The target is a type II toxin-antitoxin system RelE/ParE family toxin from Oscillibacter.

Target sequence: MSKYKVVTAHCVHAMLLQHTAFIAGVSTPAAKRFRDEFADVLKRLSENPFQFPPYEDPNLPKDVYRGAFFANWYKAVFSVSDNVVYLDAVIDCRAKSDTFWADK

Starting nanobody (VHH), numbered sequentially along the chain: QVQLQESGGGLVQAGGSLRLSCTVSGRTDSVYIIGWFRQAAGKGREFVAAMYVRVGVTYHTDSVKGRFTISKDSAKNTMYLQMNSLKPEDTAVYYCAHEDTIFLVDKEEFYSNWGQGTQVTVSS

Predicted complex (target, then binder):
């Protein structure tokens, strides 16, 4: 059984803060669940990132990224190289692509 | 901070070749995409090509596809734009820029930091 090092991109911290702030404005219990489910995603990525399916998007390179769905509407977008998981985005699947880019 | 420096521009006859360089320094761990844009006199900047730095995947706009090749030298933190079969309409100031997300966008307003530019002039 392999273990992977999970490396979180700088921009993911900002994405998590934005998502958490949005959720907490609607429901504090939902914000807690989001945080807990994200922590579970990190644990599962460190154990076996290949349990999560490929994720394709026209603005991403083909055949590079996978997505871990969590908290009903969110996806952790990551790639794997050797024994390292590069967690590079956390997106709201309900948000339009332009909104996601505009927050950059 | 991330700094970008272009080099390799110059004057070349149509059909000729040039190789541009973009050297990246500073906080390179925040650089996910490096792109090339160009600006002809009296026009806005237009997307030319980009590379996903970590995985090496590249994209090119249609007008340069097959003529321009992008590559990197990770040891030197340098990206190259090899421009072959140059045409007078390729005349422009060429800029490299970086994007700090993994989502490629071909619009200049989504790129975080820019080099100073290098002039490429293609005579007929």
């Amino acid at each position: 059984m392999s273990k992977y090092k999970v490396v979180t991109a700088h921009c993911v911290h900002a994405m998590l803060l934005q998502h958490t702030a949005f959720i907490a404005g609607v429901s504090t219990p939902a914000a807690k669940r989001f945080r807990d489910e994200f922590a579970d995603v990190l644990k599962r990525l460190s154990e076996n990132p290949f349990q999560f399916p490929p994720y394709e998007d026209p603005n991403l390179p083909k055949d590079v990224y996978r997505g871990a769905f969590f908290a009903n509407w969110y996806k952790a977008v990551f790639s794997v190289s050797d024994n390292v998981v590069y967690l590079d985005a956390v997106i709201d699947c309900r948000a339009k692509s332009d909104t996601f880019w505009a927050d950059k | 901070q991330v700094q970008l420096q272009e080099s390799g521009g110059g004057l070349v006859q149509a059909g000729g070749s040039l190789r541009l360089s973009c050297t990246v320094s500073g906080r390179t761990d925040s650089v996910y995409i490096i792109g090339w844009f160009r600006q002809a006199a009296g026009k806005g900047r237009e997307f030319v090509a980009a590379m996903y730095v970590r995985v090496g995947v590249t994209y090119h706009t249609d007008s340069v596809k097959g003529r321009f090749t992008i590559s990197k030298d990770s040891a030197k933190n340098t990206m190259y734009l090899q421009m072959n079969s140059l045409k007078p309409e390729d005349t422009a100031v060429y800029y490299c820029a970086h994007e700090d997300t993994i989502f490629l966008v071909d619009k200049e307003e989504f790129y975080s930091n820019w080099g100073q530019g290098t002039q490429v002039t293609v005579s007929s």

Every structure and every effect on binding described here comes from a computational prediction of the complex, not from measurement.

The first variant combines Y52H in CDR2 with F103G in CDR3, and it underperforms the starting design in silico. Binder Y52 hydrogen-bonds to the backbone of target N59 and lies against P61, while binder F103 sits among target N59, L60, A89, I91 and F100. The model cannot place the variant reliably. Glycine probably leaves that largely hydrophobic patch empty, though either edit could be responsible.

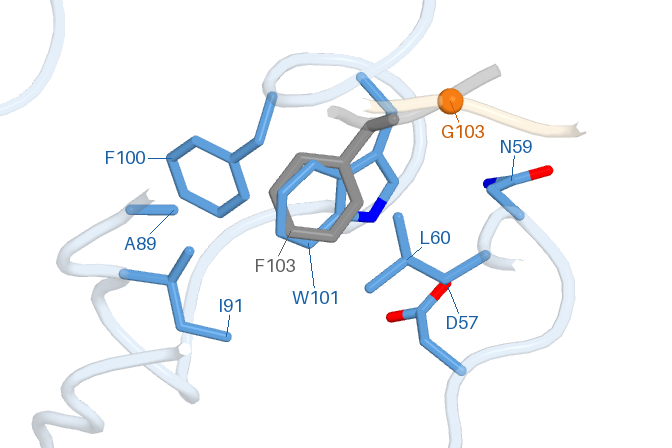
F103G near target N59, L60, A89, I91 and F100, with the old side chain in gray, the new in orange and target residues in blue. Here and below, any dashes link polar atoms that lie close in one sampled model; the text goes by what most predictions agree on, which may be fewer bonds.

With I102N and V105N, both in CDR3, the nanobody is less likely to bind, by the model. Binder I102 rests against target L60, Y65, D88 and A89, whereas V105 only grazes target W101. No dependable pose emerges. Burying a polar amide in place of isoleucine is a plausible cost, but the edits are not separated.

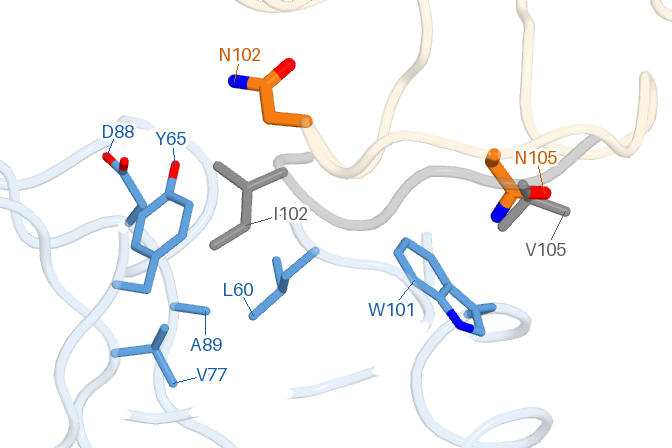
I102N and V105N laid onto the earlier pose, with target L60, Y65, D88, A89 and W101.

Y52H alone also underperforms in silico, and its placement is uncertain. Histidine is shorter than tyrosine and may be unable to keep the hydrogen bond to the backbone of target N59 or the same fit against P61. In this background, the edit is enough to unsettle the prediction.

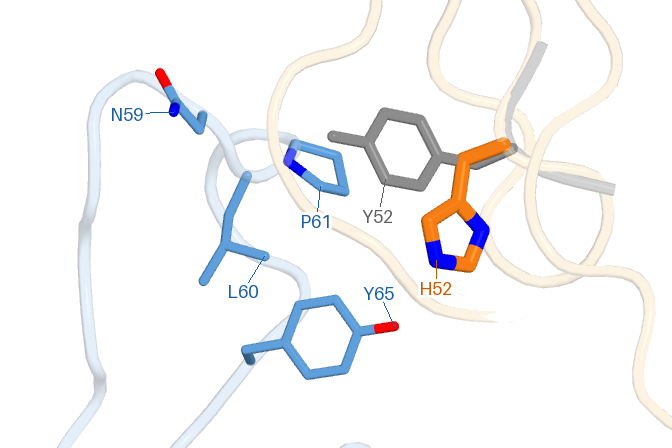
Y52H laid onto the earlier pose, with target N59, L60, P61 and Y65.

Pairing Y32H in CDR1 with R54M in CDR2 gives a variant that the model finds less likely to bind. Binder Y32 touches target A9. Binder R54 hydrogen-bonds to target S79, leans on Y86 and forms a salt bridge with D88. Methionine offers length without charge, so it cannot keep that bridge, which may be why the model settles on no clear arrangement. Y32H could also contribute.

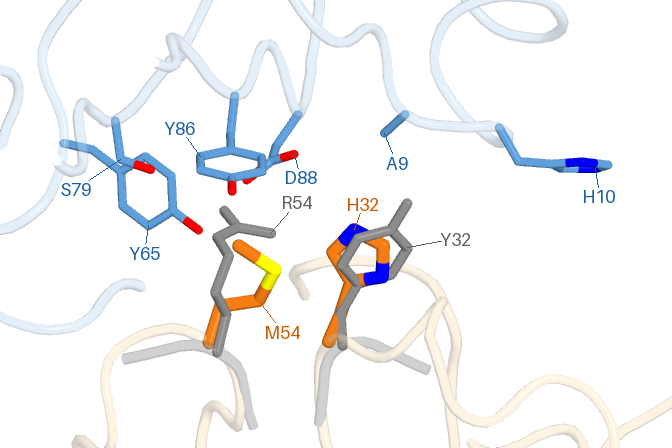
R54M and Y32H laid onto the earlier pose, with target A9, S79, Y86 and D88.

The CDR3 edits I102F and S112P underperform in silico, so the starting design remains the baseline. The variant cannot be docked with confidence. A phenyl ring may be too bulky for the space that isoleucine fills between target L60, Y65, D88 and A89. Binder S112 has no lasting target contact, but proline there could distort the loop.

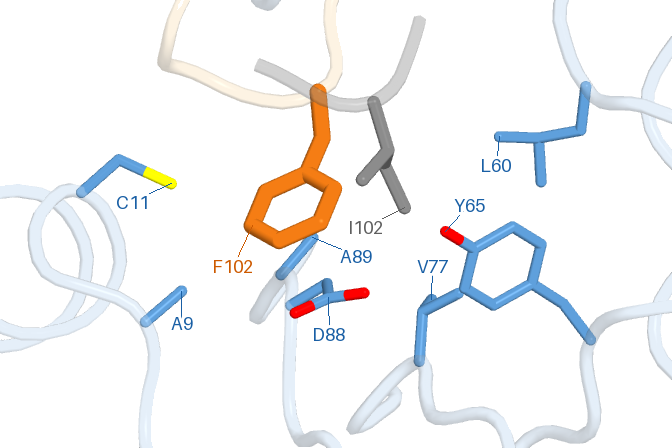
I102F laid onto the earlier pose, with target L60, Y65, D88 and A89.

V57T in CDR2 and F110K in CDR3 together outperform the baseline in silico, and both are carried forward. Threonine keeps valine's contact with target P61. Binder F110 had no consistent partner, whereas K110 lies against target W101, a pairing that suits lysine's long, positively tipped chain. Binder Y32 also gains a hydrogen bond to the backbone of target H10, and binder F103 reaches target S97. The lysine is an appealing explanation, but it is not tested alone.

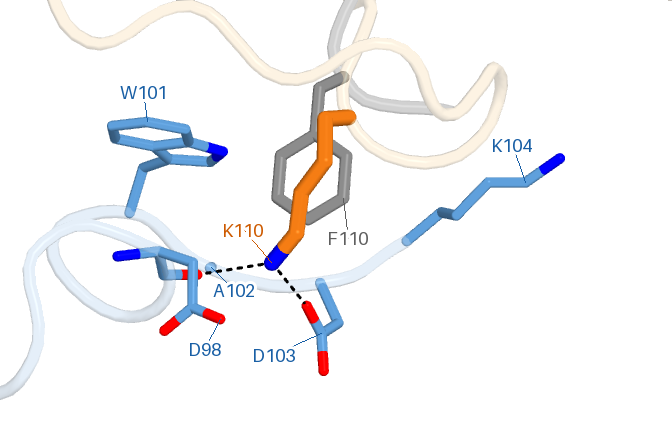
F110K beside target D98, W101, A102, D103 and K104.

A variant with D100V, F103V, L104T and K110N, all in CDR3, is far less likely to bind, by the model. In the baseline, binder D100 brushes target C11, and binder F103 contacts target D57, N59, L60, I91, S97 and F100. Binder L104 shares a backbone hydrogen bond with target N59, and K110 meets target W101. Shortening the side chains at 103, 104 and 110 probably strips away much of the contact surface, and no trustworthy pose remains.

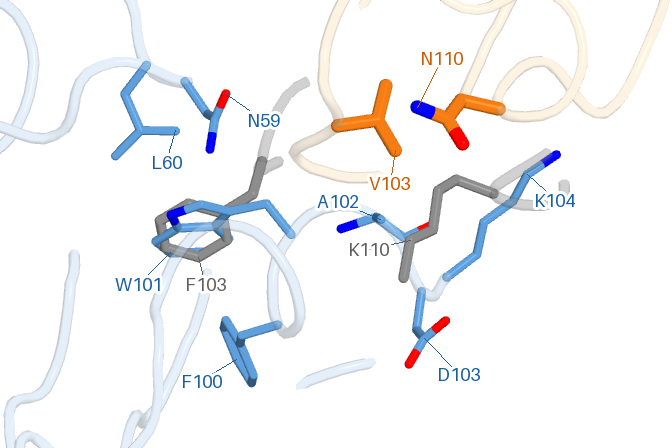
F103V and K110N with target N59, L60, F100 and W101.

Y52H returns, now with D106R in CDR3, and the pair outperforms in silico to become the baseline. Binder H52 stays against target P61 but trades tyrosine's bond to the N59 backbone for a hydrogen bond to target Y65. Binder R106 hydrogen-bonds to target N59, where aspartate had no regular contact. Binder F103 shifts from target N59 and S97 toward Y55, and binder L104 settles against N59. Since Y52H alone hurt the starting design, its effect seems to depend on context, perhaps on R106 taking over at N59 or on the edits already adopted.

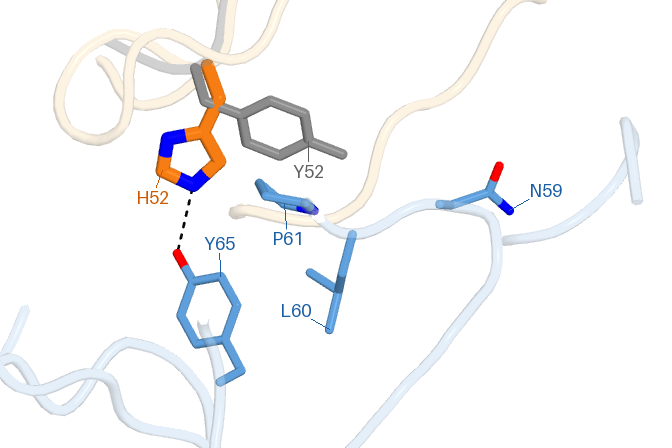
Y52H among target N59, L60, P61 and Y65.

Y59L in CDR2, with T101G, F103Y and L104F in CDR3, makes binding more likely, by the model, and all four edits are kept. Binder Y59 and T101 had only glancing contacts, and their replacements have no persistent ones. Binder Y103 hydrogen-bonds to target Y55 and lies against D57, N59, L60 and W101, giving up I91. Binder F104 retains the backbone bond to target N59 and spreads onto L60 and P61. Binder D29 now touches target A9 and bonds to the backbone of H10 and C11, while binder Y32 leaves A9 and V55 leaves P61. The added hydroxyl and larger ring plausibly suit this partly polar target loop, though neither is isolated.

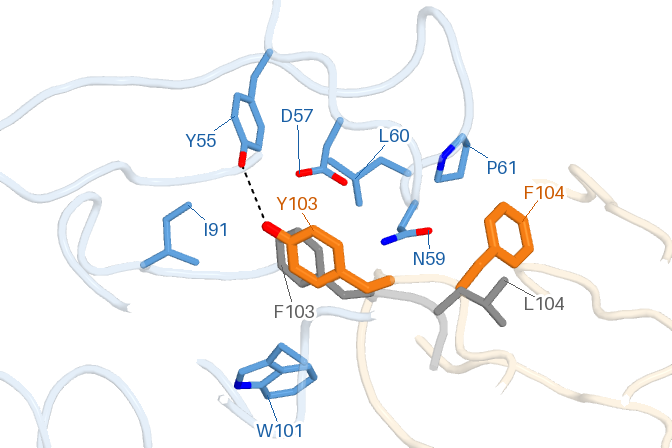
F103Y and L104F with target Y55, D57, N59, L60, P61 and W101.

V55L in CDR2 plus F104T underperforms by a wide margin in silico, leaving the pose unresolved. Binder V55 touches target V64, where leucine may crowd. Threonine at binder position 104 can in principle still make the backbone bond, but it is too small to cover target N59, L60 and P61 as phenylalanine does.

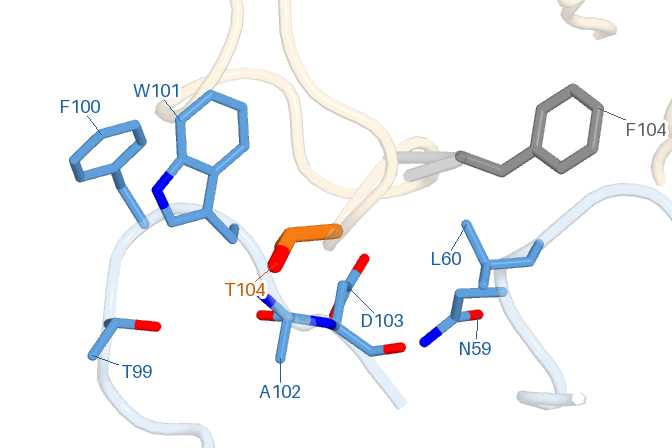
F104T laid onto the earlier pose, with target N59, L60, F100 and W101.

The model rates D29F in CDR1, combined with the reversion H52Y, much less likely to bind. Binder F29 loses aspartate's hydrogen bonds to the backbone of target H10 and C11 and finds no stable substitute. Binder Y52 bonds to the target N59 backbone again instead of Y65. The pose shifts: binder Y32, D100 and Y103 pick up target A9, H10 and A89 respectively, but binder V31 leaves target D88, I102 leaves V77, and Y103 loses its bond to Y55. Aspartate is well suited to backbone amides at the start of a helix, which a phenyl ring cannot replace, though the reversion may share the blame.

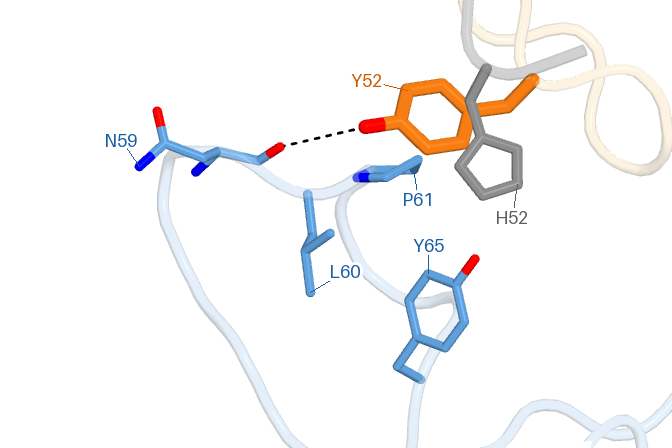
H52Y among target N59, L60, P61 and Y65.

V31T in CDR1 with V105P falls far below the baseline, underperforming in silico. Binder T31 keeps valine's contact with target D88, adds a hydrogen bond to it and touches A9. Binder P105, however, loses the faint contact with target W101, neighboring F104 comes away from target N59 and L60, and binder D29 loses its bond to C11. Proline may constrain CDR3 unfavorably. A new hydrogen bond does not guarantee a better prediction.

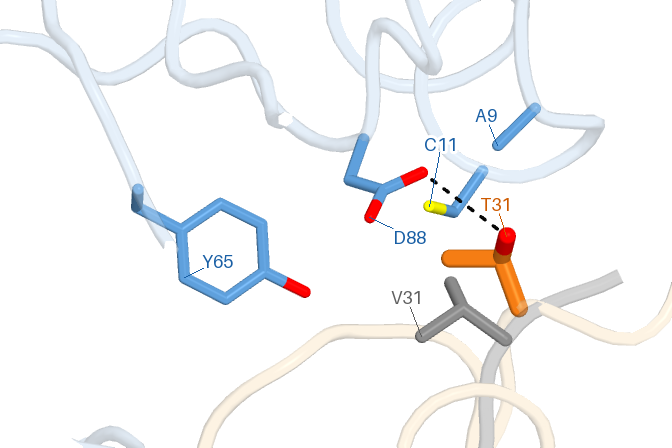
V31T near target A9, C11, Y65 and D88.

G101L and V105H leave the nanobody much less likely to bind, by the model. Binder L101 skims target C11, M15 and F100, which glycine did not steadily reach. Binder H105 lies against target W101 and hydrogen-bonds to its backbone, while binder F104 loses target L60. These contacts do not readily explain so large a drop, although losing glycine's flexibility might strain the loop.

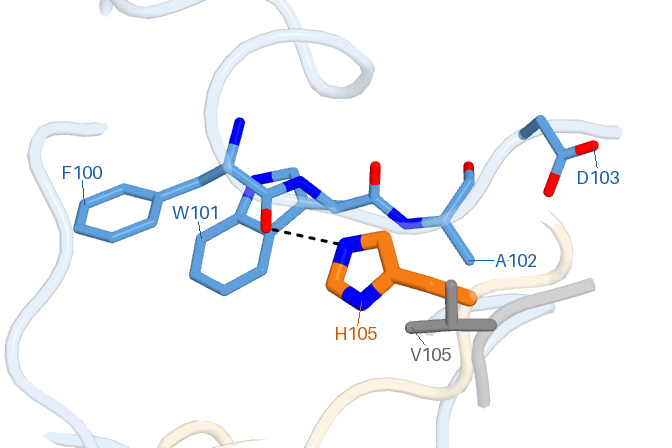
V105H beside target F100, W101, A102 and D103.

The single CDR1 edit S30D outperforms in silico and joins the baseline. Serine grazes target A9, and aspartate has no consistent contact at all. Binder V31 gains target A9 and V55 regains P61, while binder D29 loses its close fit with A9 and H10 and its bond to the C11 backbone. The benefit belongs to this edit, but the contacts do not explain it, and it may act through loop shape or charge.

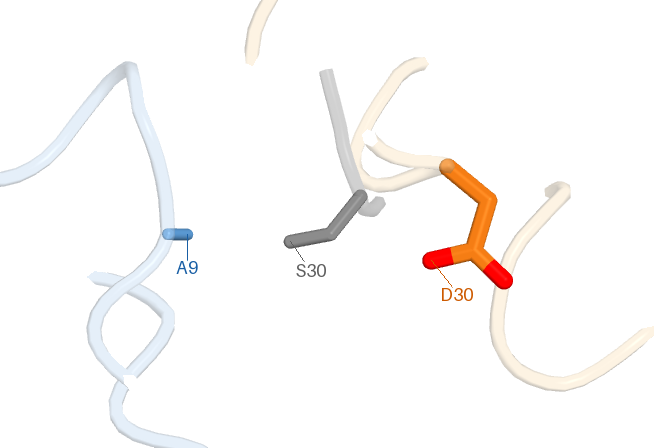
S30D near target A9.

F104Y on its own makes binding far less likely, by the model. Binder F104 lies against target N59 and shares a backbone hydrogen bond with it, yet adding just a hydroxyl leaves the model unable to position the nanobody. The site may lack room or a polar partner for that group, though without a reliable structure this is a guess.

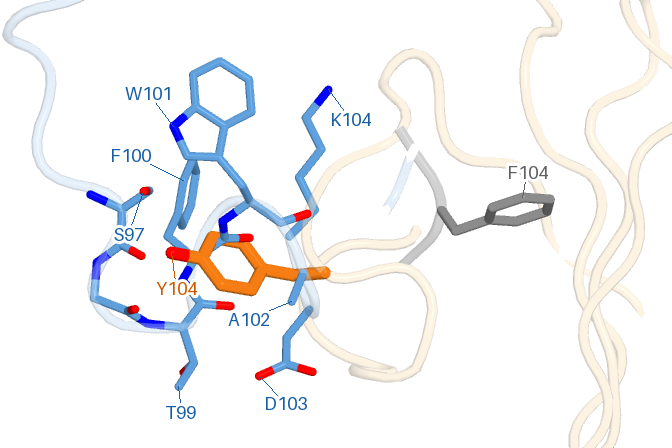
F104Y laid onto the earlier pose, with target residues S97 through K104.

R54E, together with the CDR3 edits E99S, I102L and Y103F, underperforms heavily in silico and yields no credible pose. Glutamate at binder position 54 would face target D88 with a like charge in place of a salt bridge. Leucine alters the shape that binder I102 presents to target L60, Y65, V77, D88 and A89, and binder F103 cannot hydrogen-bond to target Y55. Binder E99 only skirts target K104. Charge repulsion is a likely factor, but several changes are confounded.

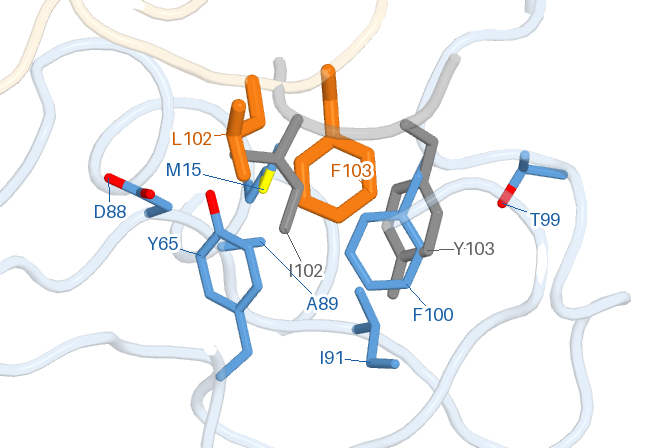
I102L and Y103F with target Y65, D88, A89, I91 and F100.

H52Y, L59Y, Y103F and K110F restore four starting residues, and the result is far less likely to bind, by the model. Its placement is unreliable. The edits remove the groups through which binder H52 bonds to target Y65 and binder Y103 to target Y55. They also replace K110, which now lies along target F100, D103 and K104, while binder L59 has no steady partner to lose. The adopted residues appear to matter as a set, though their shares are unknown.

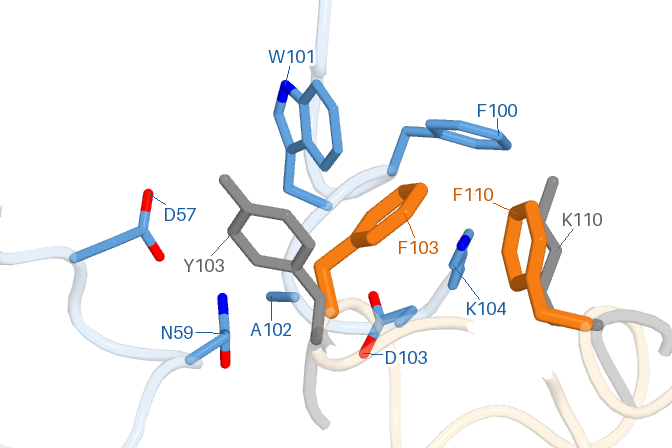
Y103F and K110F laid onto the earlier pose, with target D57, N59, F100, D103 and K104.

G101N with V105P strongly underperforms in silico. Binder N101, like the glycine here, merely brushes target C11. Binder P105 meets target F100 and W101, where valine met K104. The pose moves, separating binder V55 from target P61 and binder I102 from target A89. As with the earlier edits at these positions, a change in CDR3 geometry is a possible cause.

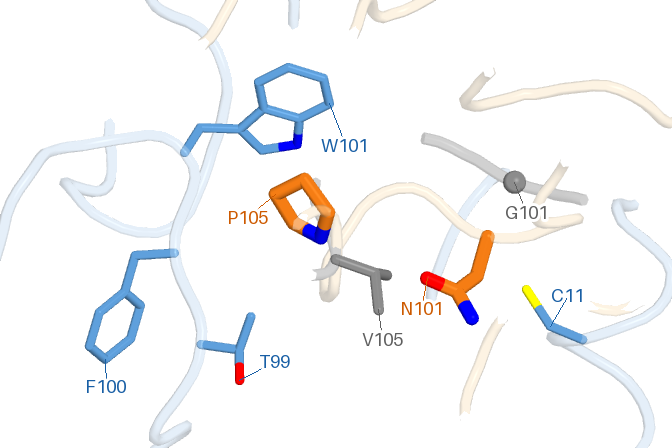
V105P and G101N with target C11, T99, F100 and W101, the old binder laid onto the new pose.

The best design overall carries S30D, Y52H, V57T, Y59L, T101G, F103Y, L104F, D106R and F110K. It far outperforms the starting nanobody in silico, and its predicted interface is confident.

Final sequence: QVQLQESGGGLVQAGGSLRLSCTVSGRTDDVYIIGWFRQAAGKGREFVAAMHVRVGTTLHTDSVKGRFTISKDSAKNTMYLQMNSLKPEDTAVYYCAHEDGIYFVRKEEKYSNWGQGTQVTVSS

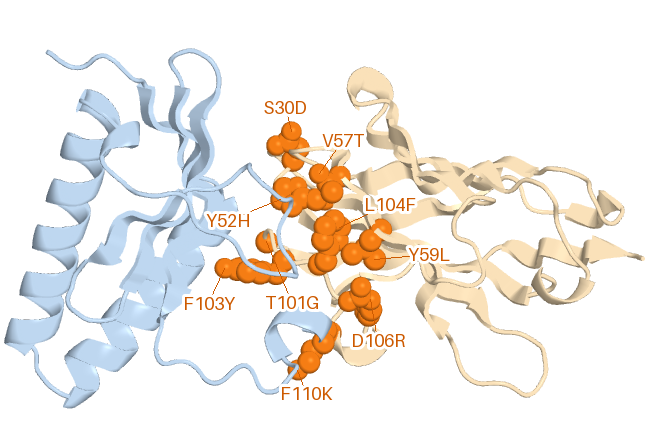
The whole final complex, with the target in pale blue, the binder in pale orange and side chains that differ from the start as orange spheres.

For this target, the predictions favor a CDR3 that fits the surface between the Y55–Y65 loop and the nearby strands. That means isoleucine at binder position 102 against target L60, Y65, V77, D88 and A89, tyrosine at 103 bonding to target Y55, and phenylalanine at 104 with its backbone paired to target N59. In CDR2 they favor arginine at 54 opposite target D88, compact side chains at 55 and 57 against target P61, and, given the other adopted edits, histidine at 52 bonding to target Y65.

At the edges, the favored design has binder D29 at the backbone of target H10, V31 against target A9 and D88, and aspartate at 30 despite its lack of direct contact. Binder K107 forms a salt bridge with target D103, and K110 lies along the same end of the target. Binder R106 is retained but has no listed role among the final contacts.

The predictions most clearly disfavor tyrosine at binder position 104. From edits made in combination, they also argue against removing the positive charge at 54, replacing I102, small side chains at 103 or 104, proline at 105, and leucine or asparagine in place of G101.